A helical arginine, flanked by acidic side chains, distinguished the site at which an antibody Fv was modelled on the Streptomyces quinol monooxygenase YgiN. Every effect described here came from computed structures and interfaces, and none was confirmed by experiment.

Target sequence: MNALNKPQEDLRTTVVIAGRVFVPVEEVETFVAEARATSYPLAAANPGNVLMSFCVEDAATGAVTVLEQWTSQEALDRHVATPEITALLTAWGPRIRNEVRRFDVDETDLRS

Starting Fv: VH: EVQLVESGGGLVQPGGSLRLSCAASGFDISEYFMHWVRQAPGKGLEWVGWIDPSGDQTDYADSVKGRFTISADTSKNTAYLQMNSLRAEDTAVYYCARMSGNRDYWGQGTLVTVSS VL: DIQMTQSPSSLSASVGDRVTITCRASQDIIMELAWYQQKPGKAPKLLIYSADDLQSGVPSRFSGSGSGTDFTLTISSLQPEDFATYYCQQELSVHRTFGQGTKVEIK

Residues are numbered sequentially along each chain, and those without a VH or VL label belong to the target. In the starting model, VH lay against the helix bearing Glu74, Asp77, Arg78 and Ala81, while acidic VL residues met Arg101 and Arg102 on a strand. Each candidate was built on and compared with the template, the best design up to that point.

The first candidate carried VH Tyr32Leu + VH Arg103Tyr. The tyrosine had hydrogen-bonded to Asp10 and packed against Glu74, and the arginine had bonded to the Glu9 backbone and rested on Leu11. The predicted effect was strongly negative. No reliable pose emerged, possibly because both mutations altered hydrogen-bond donors facing an acidic stretch.

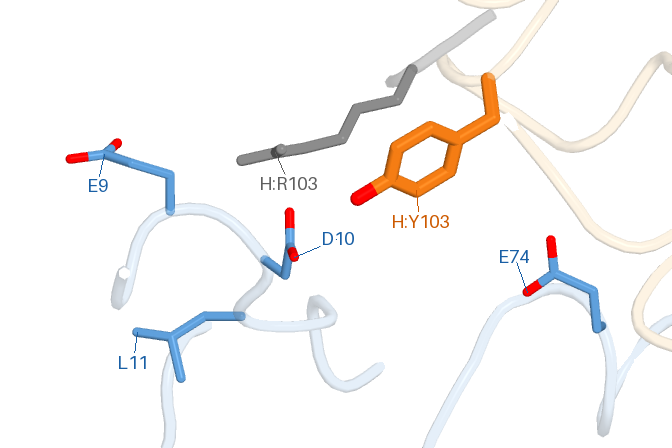
VH Arg103Tyr near Glu9, Asp10, Leu11 and Glu74, with the old side chain in gray, the new one in orange and target residues in blue. Only one of the repeated predictions is pictured each time, with dashes for its possible hydrogen bonds; the text goes by what most predictions agree on, which may be fewer bonds.

VH Asp52Ala + VL Ser50Gly removed a salt bridge to Arg78 and a hydrogen bond to Arg102, respectively. The pair was predicted to be neutral and was not retained. The smaller residues only grazed the target, but Arg78 gained a salt bridge from VH Asp56 and a hydrogen bond from the VH Pro53 backbone, which may have compensated.

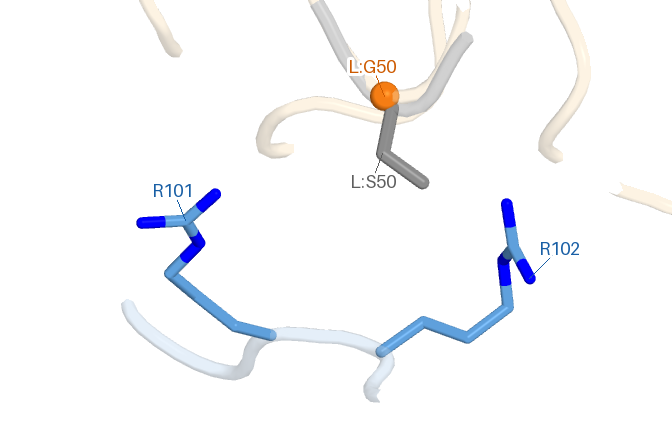
VL Ser50Gly beside Arg101 and Arg102.

VH Arg98His + VH Ser100Thr changed the salt-bridge partner of Asp10 and a hydrogen-bond partner of Glu74. This candidate was a far poorer predicted binder, and its placement was uncertain. Histidine, shorter and mostly uncharged, would probably replace arginine poorly, although the branched threonine may also have contributed.

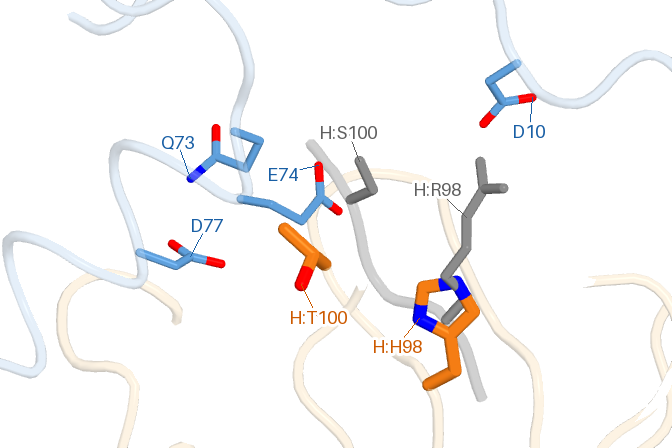
VH Ser100Thr + VH Arg98His with Asp10, Gln73, Glu74 and Asp77.

In VH Phe33Lys + VH Asp52Val, the lost ring had lain against Asp77 and Arg78, and the lost carboxylate had paired with Arg78. The combination was predicted to be highly deleterious and gave no dependable pose. Since alanine had been tolerated at VH position 52, suspicion fell on trading the ring for a positive charge near Arg78, though valine was not tested alone.

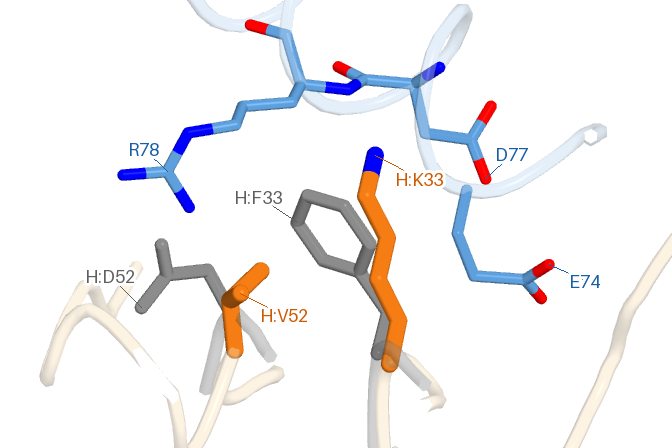
VH Phe33Lys + VH Asp52Val overlaid on the earlier pose, with Glu74, Asp77 and Arg78.

VH Glu31Asp + VL Ser93Trp replaced a glutamate that brushed Glu74 and a serine with no persistent contact. The result was a better predicted binder and became the template. VH Asp31 engaged Arg12 through a salt bridge, packing and a backbone hydrogen bond, while VL Trp93 covered Val80, Thr86 and Leu89. VL Val94 lost contact with Ala81. Both the charge pairing and the burial of a largely nonpolar patch could have helped.

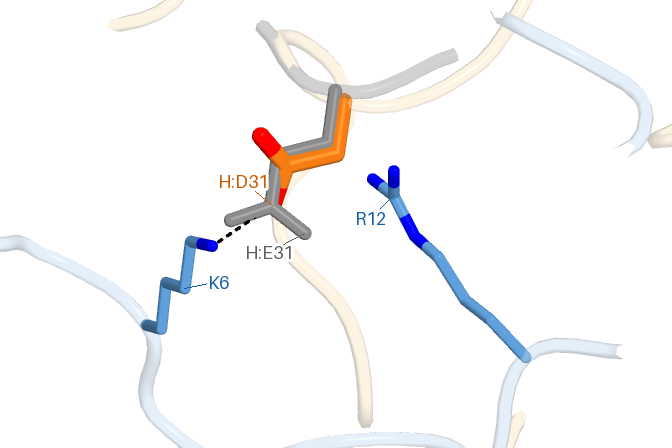
VH Glu31Asp with Lys6 and Arg12.

The next candidate combined VH Asn102Val + VL Asp28Trp + VL Val94Tyr. The original residues had, in that order, hydrogen-bonded to Thr13, skimmed Asn98 and packed against Asp77. A large negative effect was predicted, and the template stayed unchanged. Without a trustworthy pose, the lost hydrogen bond could not be distinguished from possible crowding by the new rings.

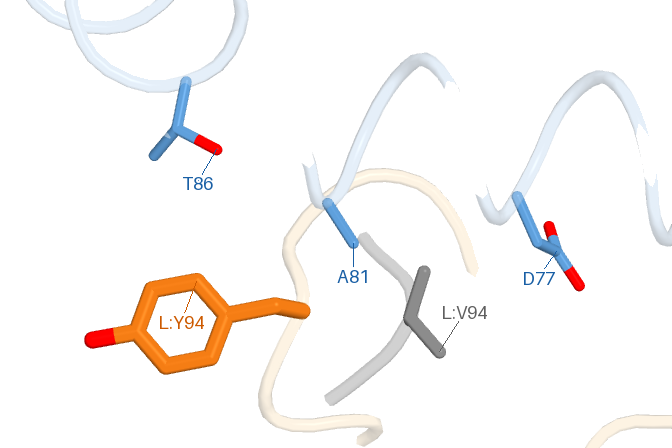
VL Val94Tyr overlaid on the earlier pose, with Asp77, Ala81 and Thr86.

VH Ser54Tyr + VH Gly55Ala + VH Gly101Val enlarged three small residues. The serine had hydrogen-bonded to Arg78, VH Gly55 had made no lasting contact, and VH Gly101 had lightly touched Gln73 and Arg102. The set was predicted to be beneficial and was carried forward. The tyrosine packed on Arg78, the alanine approached it, and the valine packed against Gln73 and Arg102. VH Asn102 also gained packing and a hydrogen bond with Asp104, and VH Phe33 reached Glu74. Closer filling around these long side chains apparently outweighed losses that included the salt bridge to Arg12.

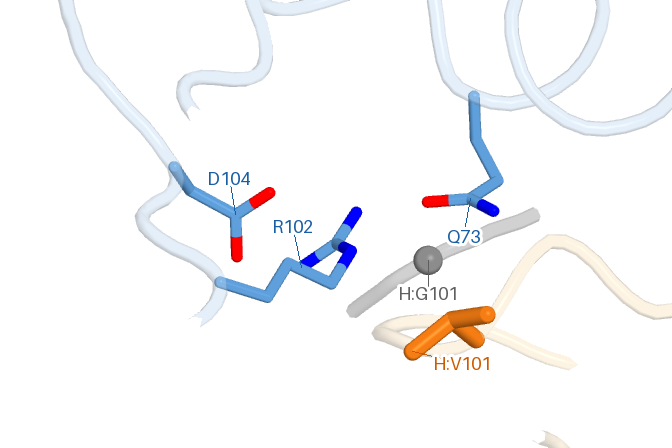
VH Gly101Val with Gln73, Arg102 and Asp104.

VH Met99Leu + VL Leu92Phe altered residues in marginal contact with Asp77 and Val80, respectively. Predicted binding was much poorer, and neither was kept. The leucine had no stable contact and the phenylalanine still only grazed Val80. Although VL Arg96 gained a salt bridge to Asp77, VH Ser100 and VH Phe33 released Glu74, and VH Asn102 lost its packing on Asp104. The mutated residues may therefore have mattered mainly in positioning their neighbours.

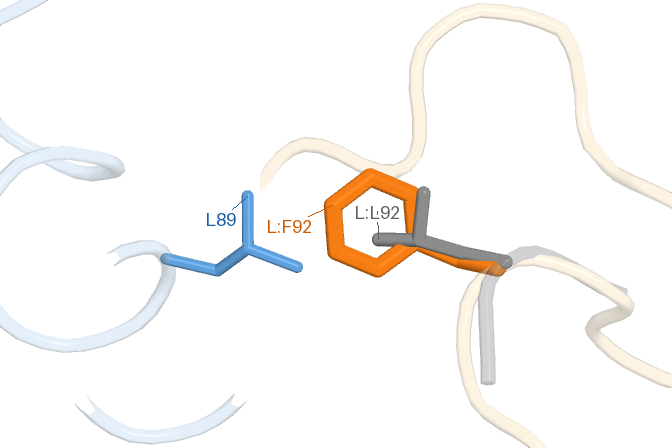
VL Leu92Phe near Leu89.

VH Tyr54His + VL Asp52Ser + VL Ser56Thr affected the ring on Arg78, a salt bridge to Arg101 and a residue clear of the target. The predicted effect was markedly negative, so the template stood. Histidine still packed on Arg78, but the salt bridge disappeared and VH Asn102 let go of Asp104. These polar losses offered a plausible explanation, despite added packing on Ala81 and Thr90.

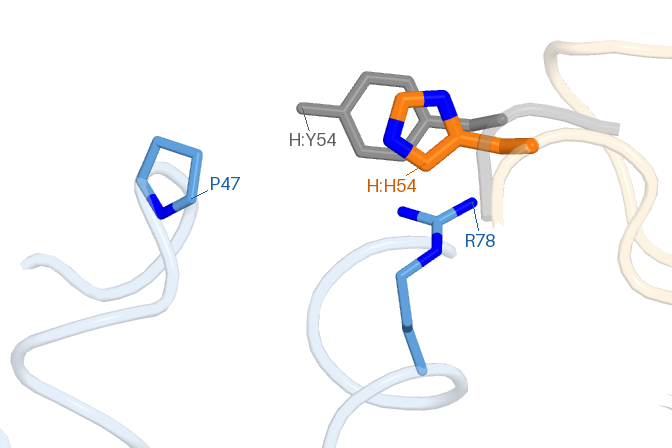
VH Tyr54His with Pro47 and Arg78.

In VH Tyr54Lys + VH Arg98Lys + VL Asp28Ser, the outgoing residues had packed on Arg78, paired with Asp10, and brushed Ile96 and Asn98, respectively. The candidate proved a much poorer predicted binder and was dropped. VH Lys54 still lay against Arg78, potentially adding repulsion, while the other two made no sustained contact. Keeping the charge at VH position 98 was thus not enough to preserve the Asp10 bridge here.

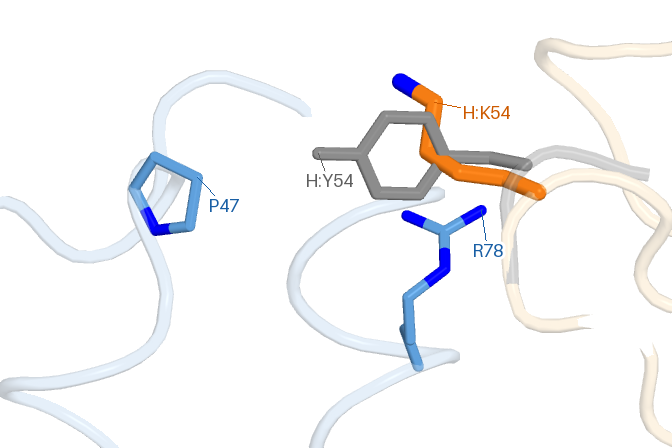
VH Tyr54Lys with Pro47 and Arg78.

VH Phe33His + VL Trp93Gln put polar residues in place of the rings on Glu74, Asp77 and Arg78 and on Val80, Thr86 and Leu89. This was predicted to be deleterious and was not adopted. The Fv took a different pose, with the histidine bonded to Ser53 and packed on Cys55 and Thr65, and the glutamine just reaching Val16 and Ala18. The shift suggested that one or both rings had anchored the original orientation.

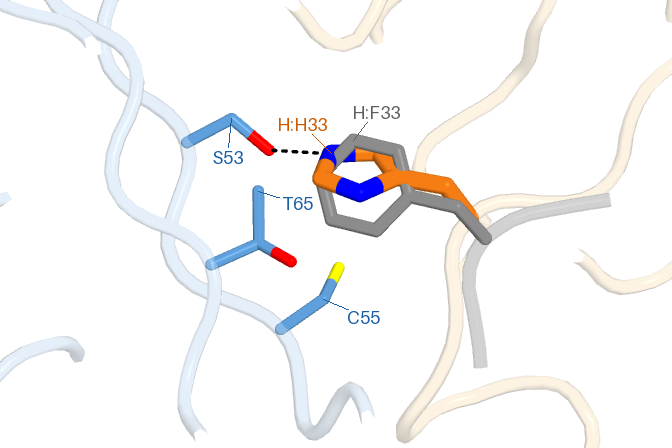
VH Phe33His with Ser53, Cys55 and Thr65, the previous Fv overlaid on the new pose.

VH Pro53Leu + VH Gln57Ser involved two CDR-H2 residues without stable target contacts. The predicted effect was positive, and the candidate became the template. Neither new residue engaged the target, and VH Phe33 lost its contact with Glu74, so the contacts did not explain the gain. A change in loop conformation was one possibility.

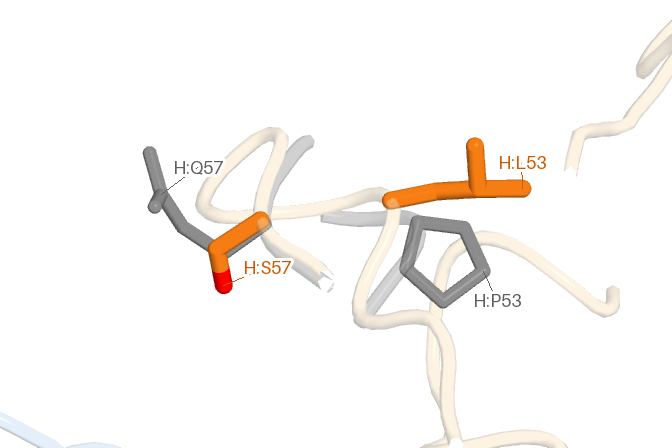
VH Pro53Leu + VH Gln57Ser, with no target residue near enough to be drawn.

VH Ser100Leu + VH Arg103His replaced the serine bonded to Glu74 and an arginine that by then only skimmed Gln8 and Glu9. The pair was predicted to be strongly deleterious and was discarded. Leucine packed against Gln73 and Glu74, histidine made no steady contact, and the VH Asp31 backbone bond to Arg12 and VH Asn102 packing on Asp104 were lost. Nonpolar bulk was probably a poor substitute for a hydroxyl beside a carboxylate, though the reduced positive charge may also have counted.

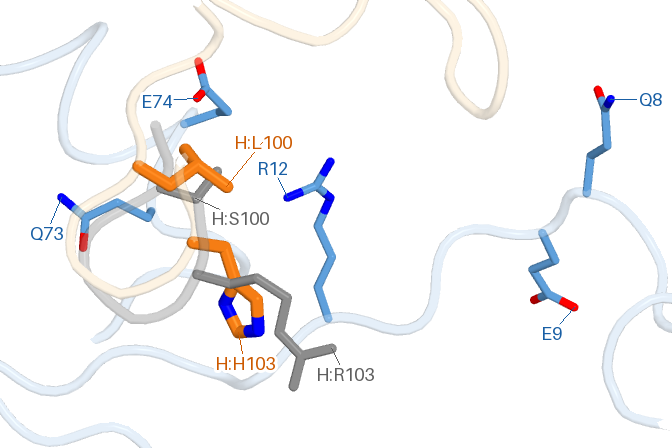
VH Ser100Leu + VH Arg103His with Gln8, Glu9, Arg12, Gln73 and Glu74.

VL Asp53Lys + VL His95Ser changed an aspartate that now scarcely reached Arg101 and a histidine with no regular contact. The candidate was a better predicted binder and replaced the template. The lysine sat close to the like charge of Arg101, and the serine did not engage the target. Framework residue VL Tyr49 gained a hydrogen bond to Asp104, while VH Asp31 lost its backbone bond to Arg12. The new bond may have helped, but the direct contacts of the mutated residues did not account for the improvement.

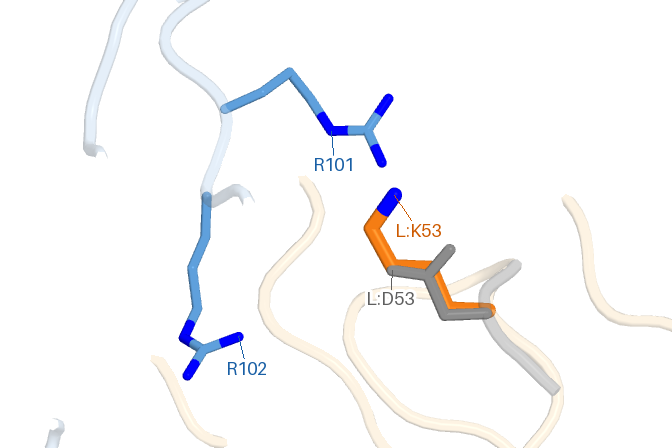
VL Asp53Lys beside Arg101 and Arg102.

VH Asn102Ser + VL Lys53Leu + VL Trp93Leu altered the asparagine bonded to Asp104, the lysine near Arg101 and the tryptophan spanning Val80, Thr86 and Leu89. The predicted effect was large and negative, leaving the template in place. Serine barely reached Asp104, VL Leu53 had no contact, and VL Leu93 only brushed Val80. VL Tyr49 also released Asp104, although VL Arg96 paired with Asp77. The shorter side chains at VH position 102 and VL position 93 seemed unable to reach their partners fully.

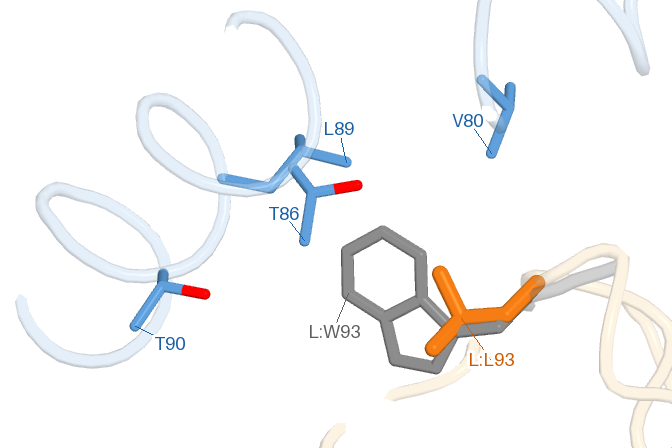
VL Trp93Leu with Val80, Thr86, Leu89 and Thr90.

VH Asp31Val + VH Phe33Leu exchanged an aspartate at the edge of Glu74 and the ring packed on Asp77, Arg78 and Ala81. The outcome was a far poorer predicted binder, which was not retained. No credible pose was obtained. Every replacement of VH Phe33 had now accompanied a loss, suggesting a need for its flat, nonpolar face, although it was never mutated alone.

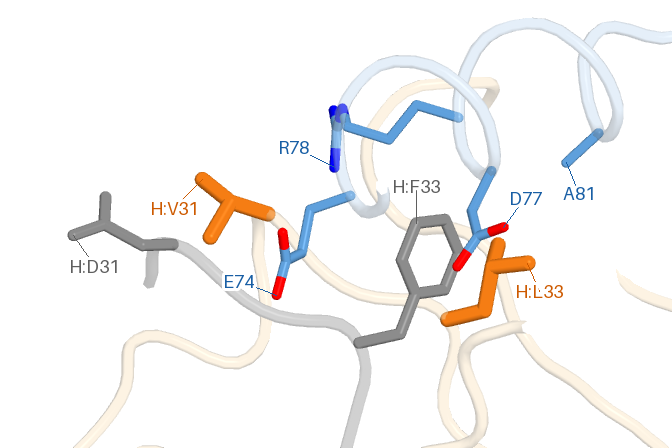
VH Phe33Leu + VH Asp31Val with Glu74, Asp77, Arg78 and Ala81.

The best design overall carried VH Glu31Asp + Pro53Leu + Ser54Tyr + Gly55Ala + Gln57Ser + Gly101Val and VL Asp53Lys + Ser93Trp + His95Ser. It was a far better predicted binder than the starting Fv, and its interface was modelled with confidence.

Final Fv: VH: EVQLVESGGGLVQPGGSLRLSCAASGFDISDYFMHWVRQAPGKGLEWVGWIDLYADSTDYADSVKGRFTISADTSKNTAYLQMNSLRAEDTAVYYCARMSVNRDYWGQGTLVTVSS VL: DIQMTQSPSSLSASVGDRVTITCRASQDIIMELAWYQQKPGKAPKLLIYSADKLQSGVPSRFSGSGSGTDFTLTISSLQPEDFATYYCQQELWVSRTFGQGTKVEIK

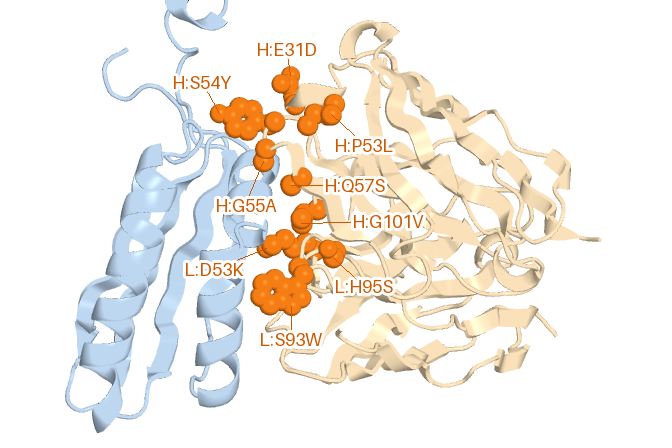
The final complex, with the target in pale blue, the Fv in pale orange and side chains differing from the start as orange spheres.

Because mutations were always tested in groups, preferences at single positions remained inferences. The predictions favored aromatic cover on the helices, with VH Phe33 over Asp77, Arg78 and Ala81, VH Trp50 on Ala81, VH Tyr54 on Arg78, and VL Trp93 across Val80, Thr86 and Leu89. Compact nonpolar residues completed the fit, notably VH Ala55 at Arg78 and VH Val101 against Gln73 and Arg102.

The target's charged groups were best served in the models by polar partners: a small hydroxyl at VH Ser100 for Glu74, VH Asn102 and VL Tyr49 for Asp104, and a carboxylate at VL Asp52 for Arg101. VH Asp52 paired with Arg78 but appeared replaceable when another aspartate took over. The predictions disfavored candidates that gave up VH Phe33 or VL Trp93, placed lysine beside Arg78, replaced VH Arg98, or removed the hydrogen-bonding groups facing Glu74 and Asp104.